The target is a bacterial BrnT family toxin.

Target sequence: MWLDLSQSEGFEWDEGNQAKSLEKHGITQLETEESFFNFYIVFPDQRHSQTEKRFGMYGQTQAGKLLFVAFTIRTRRIRIISARPANKKERKTYEETYKKAA

Starting minibinder sequence: SRRERFDKELREIQEAVKEAIEAIIKQIKKDSDDDDDGWYSRVVEDPNGNLIKVAIYYDGKDSDDDIDARITSIVVRVTRR

In silico complex, binder last:
Amino acid sequence: MWLDLSQSEGFEWDEGNQAKSLEKHGITQLETEESFFNFYIVFPDQRHSQTEKRFGMYGQTQAGKLLFVAFTIRTRRIRIISARPANKKERKTYEETYKKAA
Amino acid sequence: SRRERFDKELREIQEAVKEAIEAIIKQIKKDSDDDDDGWYSRVVEDPNGNLIKVAIYYDGKDSDDDIDARITSIVVRVTRR
Repeated sequence: MWLDLSQSEGFEWDEGNQAKSLEKHGITQLETEESFFNFYIVFPDQRHSQTEKRFGMYGQTQAGKLLFVAFTIRTRRIRIISARPANKKERKTYEETYKKAA
Repeated sequence: SRRERFDKELREIQEAVKEAIEAIIKQIKKDSDDDDDGWYSRVVEDPNGNLIKVAIYYDGKDSDDDIDARITSIVVRVTRR
């Protein structure tokens, strides 16, 4: 599971998922990808999927916007399912986790 | 292109993250007390000289043999040189 993530070599986009994130939340493909290159927290979400491993992530864009990103790993690529801005609670938790992991 | 640069940067960061996770797992396996849950961290340098700090939360109370399943979250911080 974590080895699959650590072996990822790039991004794979589904056109529908990309359009939904942009349309619904105003989050671009570039912003979503940027969030994997800064400070991020990743956790598994296996409670809702028996057939495909799914991950949740909180990460910052280059501009400092905190996102929640749902994704899976397929064929050594990160396949983005959805991206949206994090809410106030999620931002607070993100900042507390940063302090604890420091 | 921008796509190629992002893919290359992602691969380099993820390889550093993998190295850090493997090192943390080795350290945990050497520890004789696997009931210790908590944060474990390691700093690794990628090929571009960026410092990549990886912190994992390890749940030591799970008797699952797969250490991968005992890691419940990963925090990654990339510090550019």

The structures and binding outcomes described here were all computed, with no affinity experiment behind them.

## Candidate 1: I71G and S73I

Both replacements fell in a binder loop, where I71 lay against target W2 and S73 grazed target V42. By the model, the candidate was less likely to bind than the starting design, which remained the template. It could not be placed on the target with confidence. Glycine removes a hydrophobic side chain and loosens the backbone, which may have cost the hold on W2, though S73I could also have contributed.

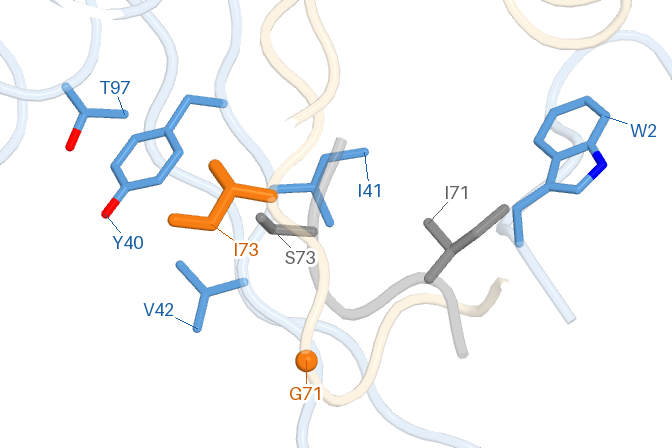
I71G and S73I near target W2 and V42, with old side chains in gray, new ones in orange and target residues in blue. The close-ups each come from a single predicted structure, whose polar contacts are dashed; the text counts only contacts that most of the models share.

## Candidate 2: L10S and I13M

In the binder's first helix, L10 rested on target G10, F11 and F37, and I13 also met F37. The pair was predicted to impair binding and was dropped. No reliable complex emerged. Serine is small and polar, so it probably left the aromatic patch uncovered, but its effect was not separated from that of methionine.

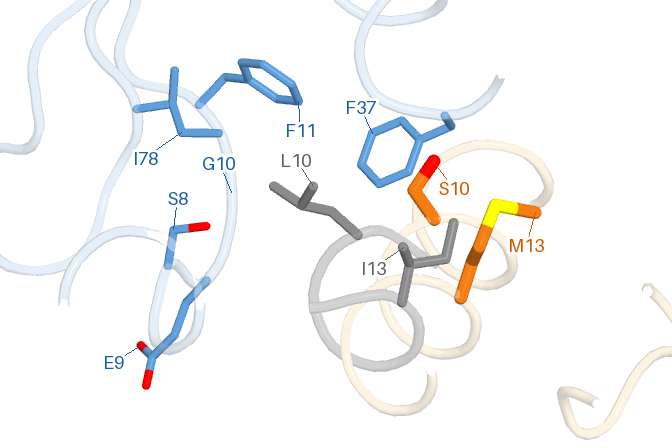
L10S and I13M beside target G10, F11 and F37.

## Candidate 3: L10Q and V76Y

Binder L10, on that same patch, was changed along with V76, a third-strand residue that packed against target Y40 and paired with its backbone. The result was a large predicted loss, with no dependable binding position. Glutamine, like serine, would put a polar group against phenylalanines, while tyrosine may have been too bulky beside Y40.

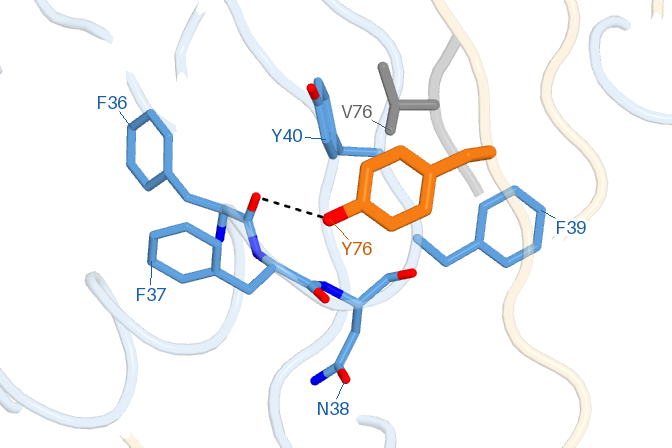
V76Y with target F37, N38, F39 and Y40.

## Candidate 4: E9R and E15R

Two helix glutamates became arginines: binder E9 had leaned on target F37, and E15 had only brushed target S6. Predicted affinity increased, and this candidate became the template.

R9 kept the F37 contact, while R15 had no consistent partner. Elsewhere, binder R2 reached target L30, and binder Q14 hydrogen-bonded to the backbone of target L5. The added positive charge may have suited a surface bearing target E9 and E33, although neither arginine formed a salt bridge with it.

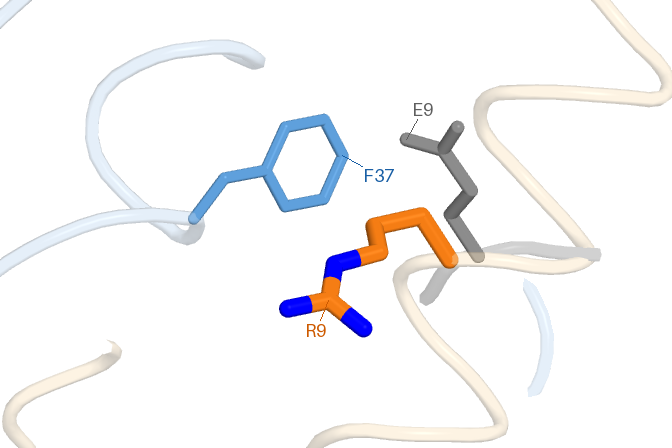
E9R next to target F37.

## Candidate 5: I71M and I74Y

Both binder isoleucines packed against target W2. Loop residue I71 also had a backbone hydrogen bond with W2, and strand residue I74 paired with the backbone of target V42. The model predicted a loss, so the template stood.

M71 only skimmed target M1 and W2. Y74 kept the strand pairing, packed on V42 and hydrogen-bonded to the target L3 backbone, but it left W2. The new bond apparently did not make up for poorer cover of the tryptophan.

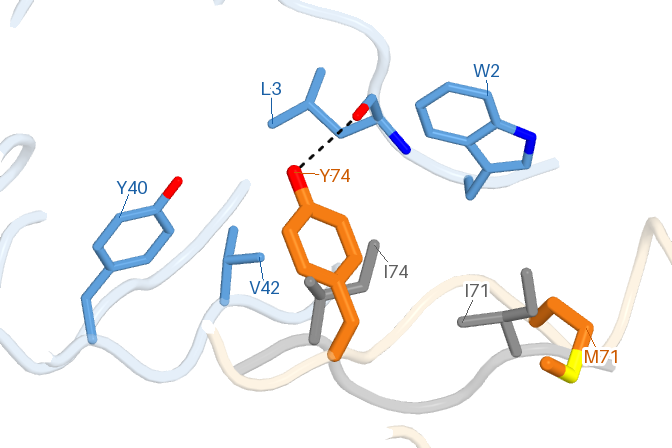
I71M and I74Y among target W2, L3, Y40 and V42.

## Candidate 6: R2W and D68E

Binder R2, early in the helix, touched target L30, while loop residue D68 hydrogen-bonded with target M1 and W2 and lay against W2. Predicted binding was essentially unchanged, and neither replacement was kept.

The new tryptophan still met L30, and the longer E68 reached the backbone of target M1, W2 and L3. However, binder K53 and V75 lost contact with target A102 and A101. Gains at one end of the target chain may have offset losses at the other.

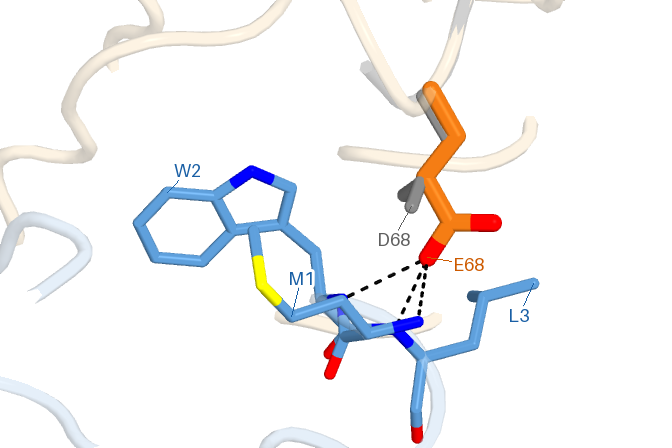
D68E beside target M1, W2 and L3.

## Candidate 7: D7E and I71T

Helix residue D7 sat at the fringe of target E9, G10 and F11, and binder I71 held W2. This candidate was much less likely to bind, by the model, and was set aside.

E7 packed against G10 and T71 still touched W2, but binder V78 lost its backbone pairing with target N38. A shorter strand pairing and a less hydrophobic partner for W2 may both have mattered, though these modest changes did not fully explain so large a drop.

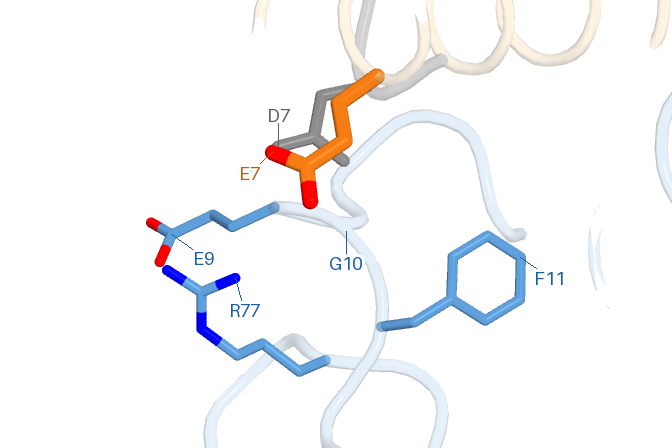
D7E with target E9, G10, F11 and R77.

## Candidate 8: Q14T and A55E

Binder Q14 reached from the helix to hydrogen-bond with target S8 and the L5 backbone, and it touched S6. A55, in the second strand, was just within reach of target A101. Predicted affinity decreased, leaving the template as it was.

The shorter T14 retained S6 and S8 but no longer reached L5. E55 pressed against A101, while binder V75 lost that residue and K53 lost its bond to target A102. Glutamate may have crowded the target's tail, although similar tail contacts had gone in candidate 6 without a net cost.

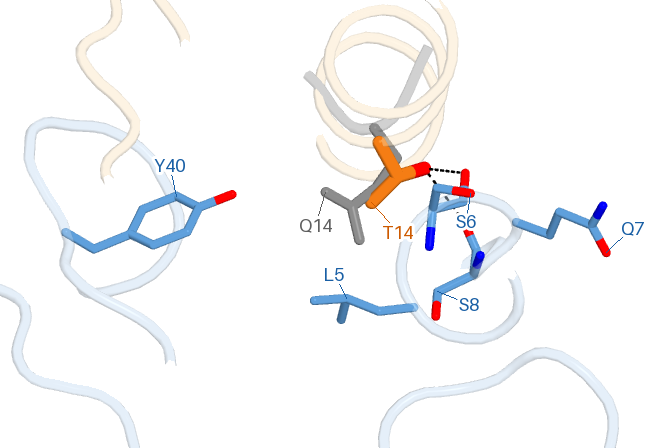
Q14T alongside target L5, S6 and S8.

## Candidate 9: W39E and R77P

Binder W39, in the first strand, covered target T97, K100 and A101. Binder R77, in the third, packed on target F39 and Y98 and hydrogen-bonded to Y98. A large predicted loss ruled the pair out, and no trustworthy complex was found. Proline lacks a backbone NH and fits poorly within a strand, while glutamate could not offer tryptophan's broad nonpolar face. Either might have been enough.

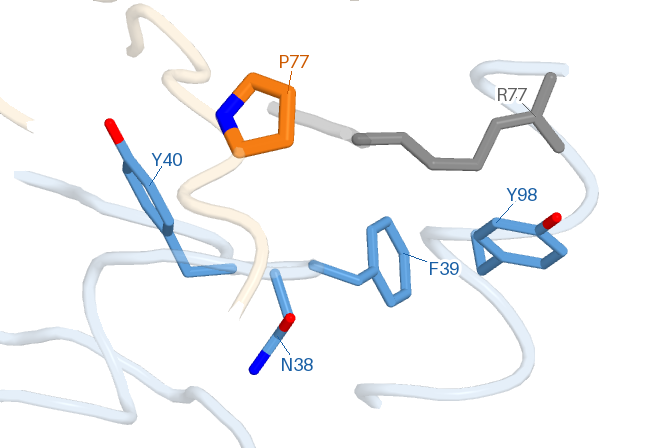
R77P laid onto the earlier design's pose, with target N38, F39, Y40 and Y98.

## Candidate 10: D7N and R11Y

These replacements lay one helical turn apart, where binder D7 grazed target E9, G10 and F11, and R11 rested on target E9. They were predicted to impair binding and were not retained.

N7 hydrogen-bonded to the E9 backbone and packed on E9 and G10. Y11 shifted to target S6, and binder L10 lost G10. Removing a positive charge from beside the acidic E9 was a plausible cost, though not tested alone.

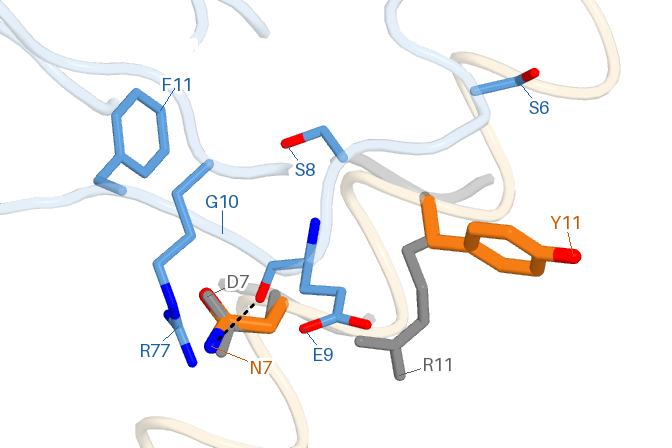
D7N and R11Y near target S6, E9, G10 and F11.

## Candidate 11: K18Y and I71L

Helix residue K18 touched target S6, and loop residue I71 had both side-chain and backbone contact with target W2. The model rated this candidate less likely to bind, and the template was kept.

Y18 lay against target D4 and S6. L71 still packed on W2 but lacked the backbone hydrogen bond, suggesting that shape mattered here as well as hydrophobicity. Binder R9 and L10 also lost target F37 and G10, respectively, so the cause may have extended to the helix.

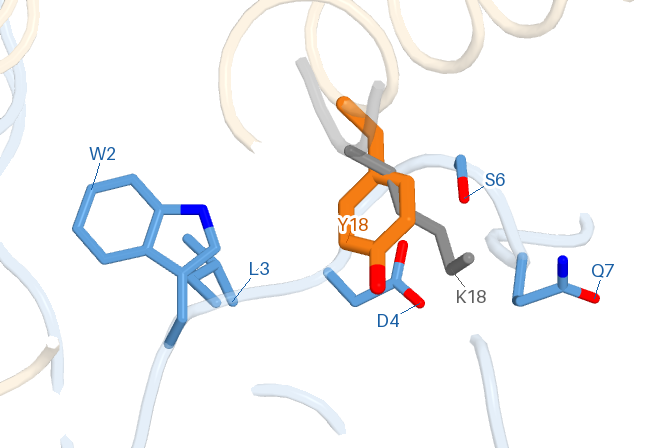
K18Y with target W2, D4 and S6.

## Candidate 12: F6I and R11K

Binder F6 spanned target L30, E33 and F37 from the helix, and R11 leaned on target E9. The pair brought a predicted gain and was carried forward as the template.

I6 exchanged L30 for target F11 while keeping E33 and F37, and K11 stayed on E9. Binder D7 now packed on target G10, hydrogen-bonded to the F11 backbone and formed a salt bridge with target R77. The smaller isoleucine may have let the helix settle closer, with lysine preserving the charge, even though binder Q14 lost two hydrogen bonds.

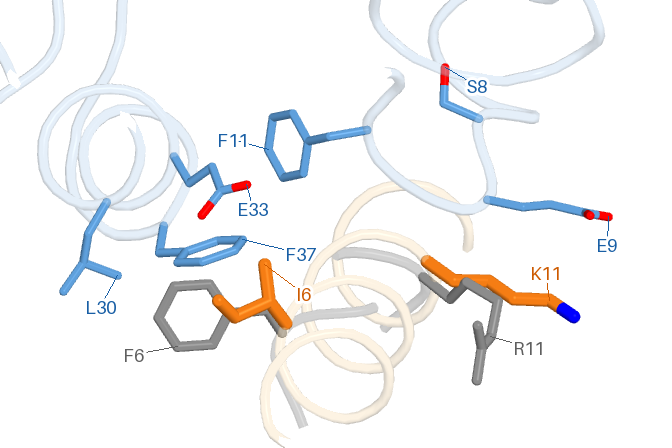
F6I and R11K among target E9, F11, L30, E33 and F37.

## Candidate 13: R9K and I74E

Binder R9 lay on target F37, while I74 covered target W2 and paired with the V42 backbone. Predicted affinity fell sharply, and the candidate, which had no convincing position on the target, was discarded. Lysine was the conservative change. Glutamate in place of a hydrophobic strand residue beside tryptophan seemed the likelier cause.

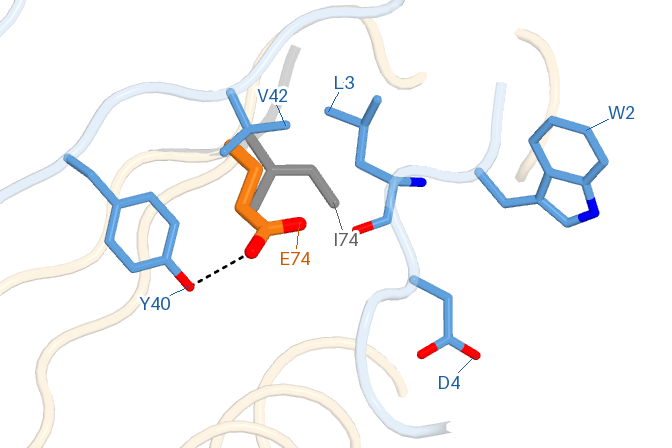
I74E near target W2, L3, Y40 and V42.

## Candidate 14: S73I and R77P

Loop residue S73 made only glancing contact with target W2, V42 and F43, and binder R77 packed on target F39. By the model, binding became far less likely, so the template stayed. The complex was again too uncertain to inspect. Proline probably distorted the pairing strand, although S73I had also appeared in an earlier predicted loss.

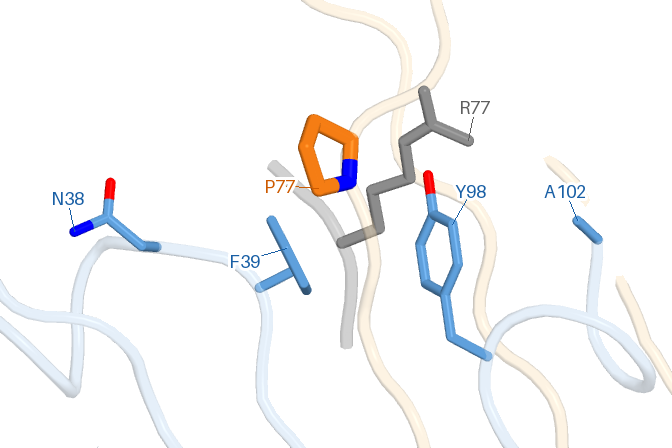
R77P with target N38, F39 and Y98.

## Candidate 15: R3Q and K18Q

Two positive helix residues became glutamines. Binder R3 had formed a salt bridge with target E33, and K18 had lain along target L3, S6 and Q7. The replacements were predicted to improve binding, and both entered the template.

Q3 hydrogen-bonded to target Q29 and E33. Q18 bonded to the target L5 backbone and packed on L5 and S6. Binder K11 and Q14 also engaged target S8, while I71 shifted its packing from W2 to M1. Amides both donate and accept hydrogen bonds, which may have suited these sites better than long charged side chains.

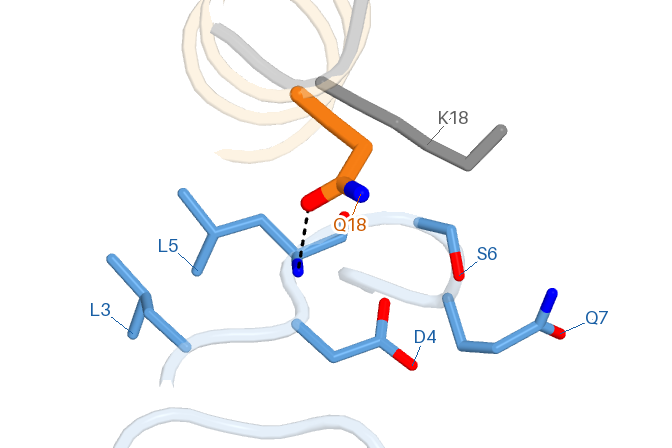
K18Q beside target L3, L5, S6 and Q7.

## Candidate 16: D68T and R77P

Binder D68 packed on target M1 and W2 and hydrogen-bonded to the M1 backbone, while binder R77 engaged target F39 and Y98. The outcome was a large predicted loss, and the pair was rejected. The model found no secure placement. R77P had now given this result with three different partners, making it the main suspect and leaving threonine's effect unknown.

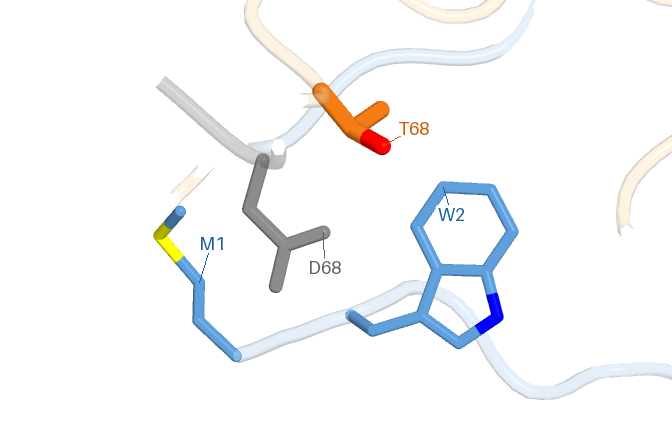
D68T next to target M1 and W2.

## Candidate 17: D7K and I71K

Binder D7 contacted target G10 and the F11 backbone and formed the salt bridge with target R77. I71 touched target M1 and had a backbone bond with W2. Predicted affinity decreased greatly, and the template was unchanged. No credible complex remained. K7 would have faced a like charge, and K71 would have brought a charge to a nonpolar patch, so both were plausible causes.

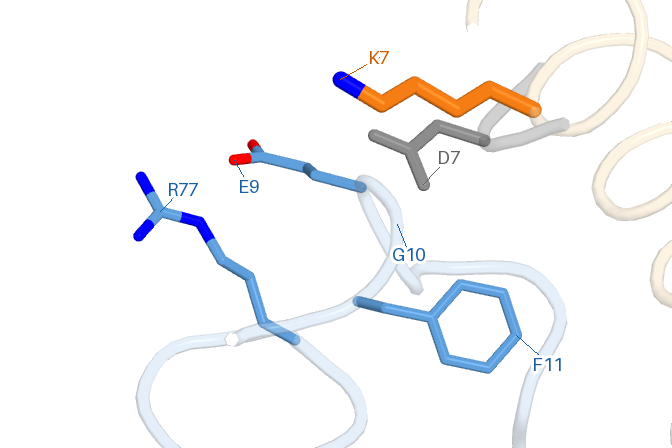
D7K facing target E9, G10, F11 and R77.

## Candidate 18: Q18R and I74T

Binder Q18 held the target L5 backbone and touched L5 and S6, while I74 was nestled among target M1, W2, L3 and V42. This pair was predicted to impair binding and was not adopted.

R18 returned to lysine's former contacts with target L3, S6 and Q7, losing the L5 bond. T74 preserved the strand pairing but packed only on W2. Threonine branches like isoleucine but is smaller and more polar, so it probably filled the site less well.

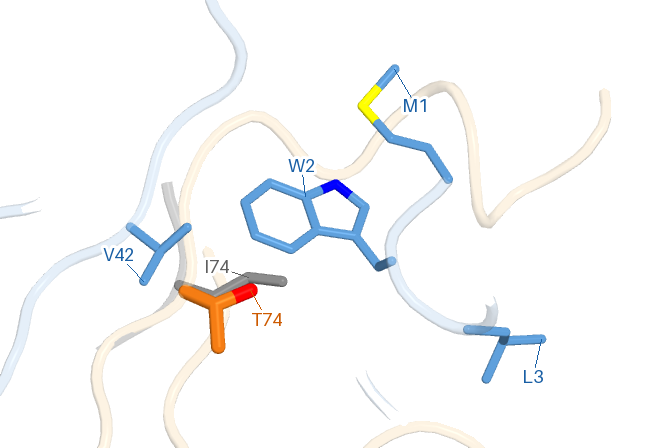
I74T among target M1, W2, L3 and V42.

## Candidate 19: I74M and R77L

Both replacements were in the third strand, where binder I74 occupied the same hydrophobic cluster and R77 engaged target F39 and Y98. The model predicted a large loss, and the template stood.

M74 kept W2, V42 and the backbone pairing but lost M1 and L3. L77 retained F39 but not Y98, and binder W39 and K53 lost target A101 and A102. The grip probably loosened at both ends of the target chain, with neither replacement separately accountable.

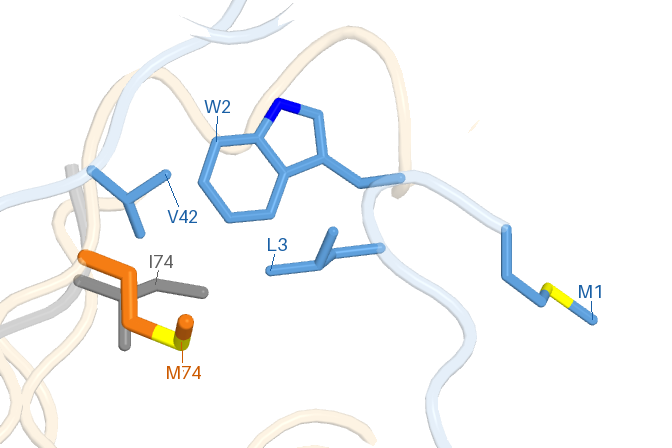
I74M with target M1, W2, L3 and V42.

## The resulting design

Candidate 15 was the best overall, with a confidently modelled interface and a large predicted gain over the start. It carried R3Q, F6I, E9R, R11K, E15R and K18Q, all in the first helix.

Final sequence: SRQERIDKRLKEIQRAVQEAIEAIIKQIKKDSDDDDDGWYSRVVEDPNGNLIKVAIYYDGKDSDDDIDARITSIVVRVTRR

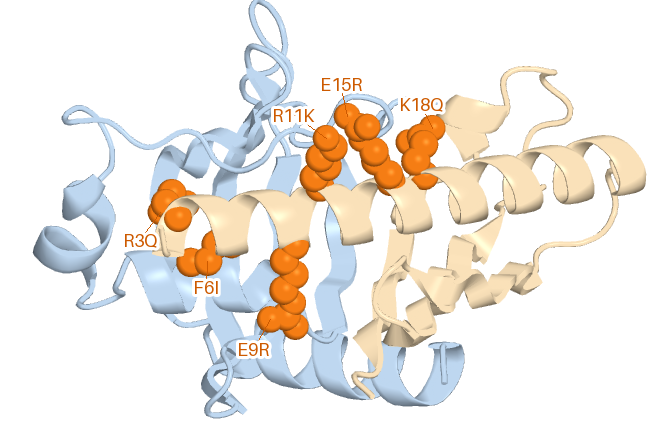
The whole final complex, with the target in pale blue, the binder in pale orange and side chains that differ from the start as orange spheres.

## What the predictions favor

The predictions favored a binder strand whose I74, V76 and V78 paired with target V42, Y40 and N38. Isoleucine at binder positions 71 and 74 suited the hydrophobic residues around target M1 and W2, and every candidate replacing either fared worse. Binder R77 supplied both packing and a hydrogen bond at target F39 and Y98, while W39, K53 and V75 held the target's tail.

On the helix, the model favored nonpolar I6, L10 and I13 around target F11 and F37, an aspartate at position 7 facing target R77, and a positive residue at position 11 beside target E9. Glutamines at 3, 14 and 18 provided hydrogen bonds at the edges, and the arginines at 9 and 15 improved predicted binding together.

Because replacements came in pairs, these preferences remained inferences. The predictions argued most consistently against proline at binder position 77, and also against polar residues at 10, 71 or 74 and a positive charge at 7.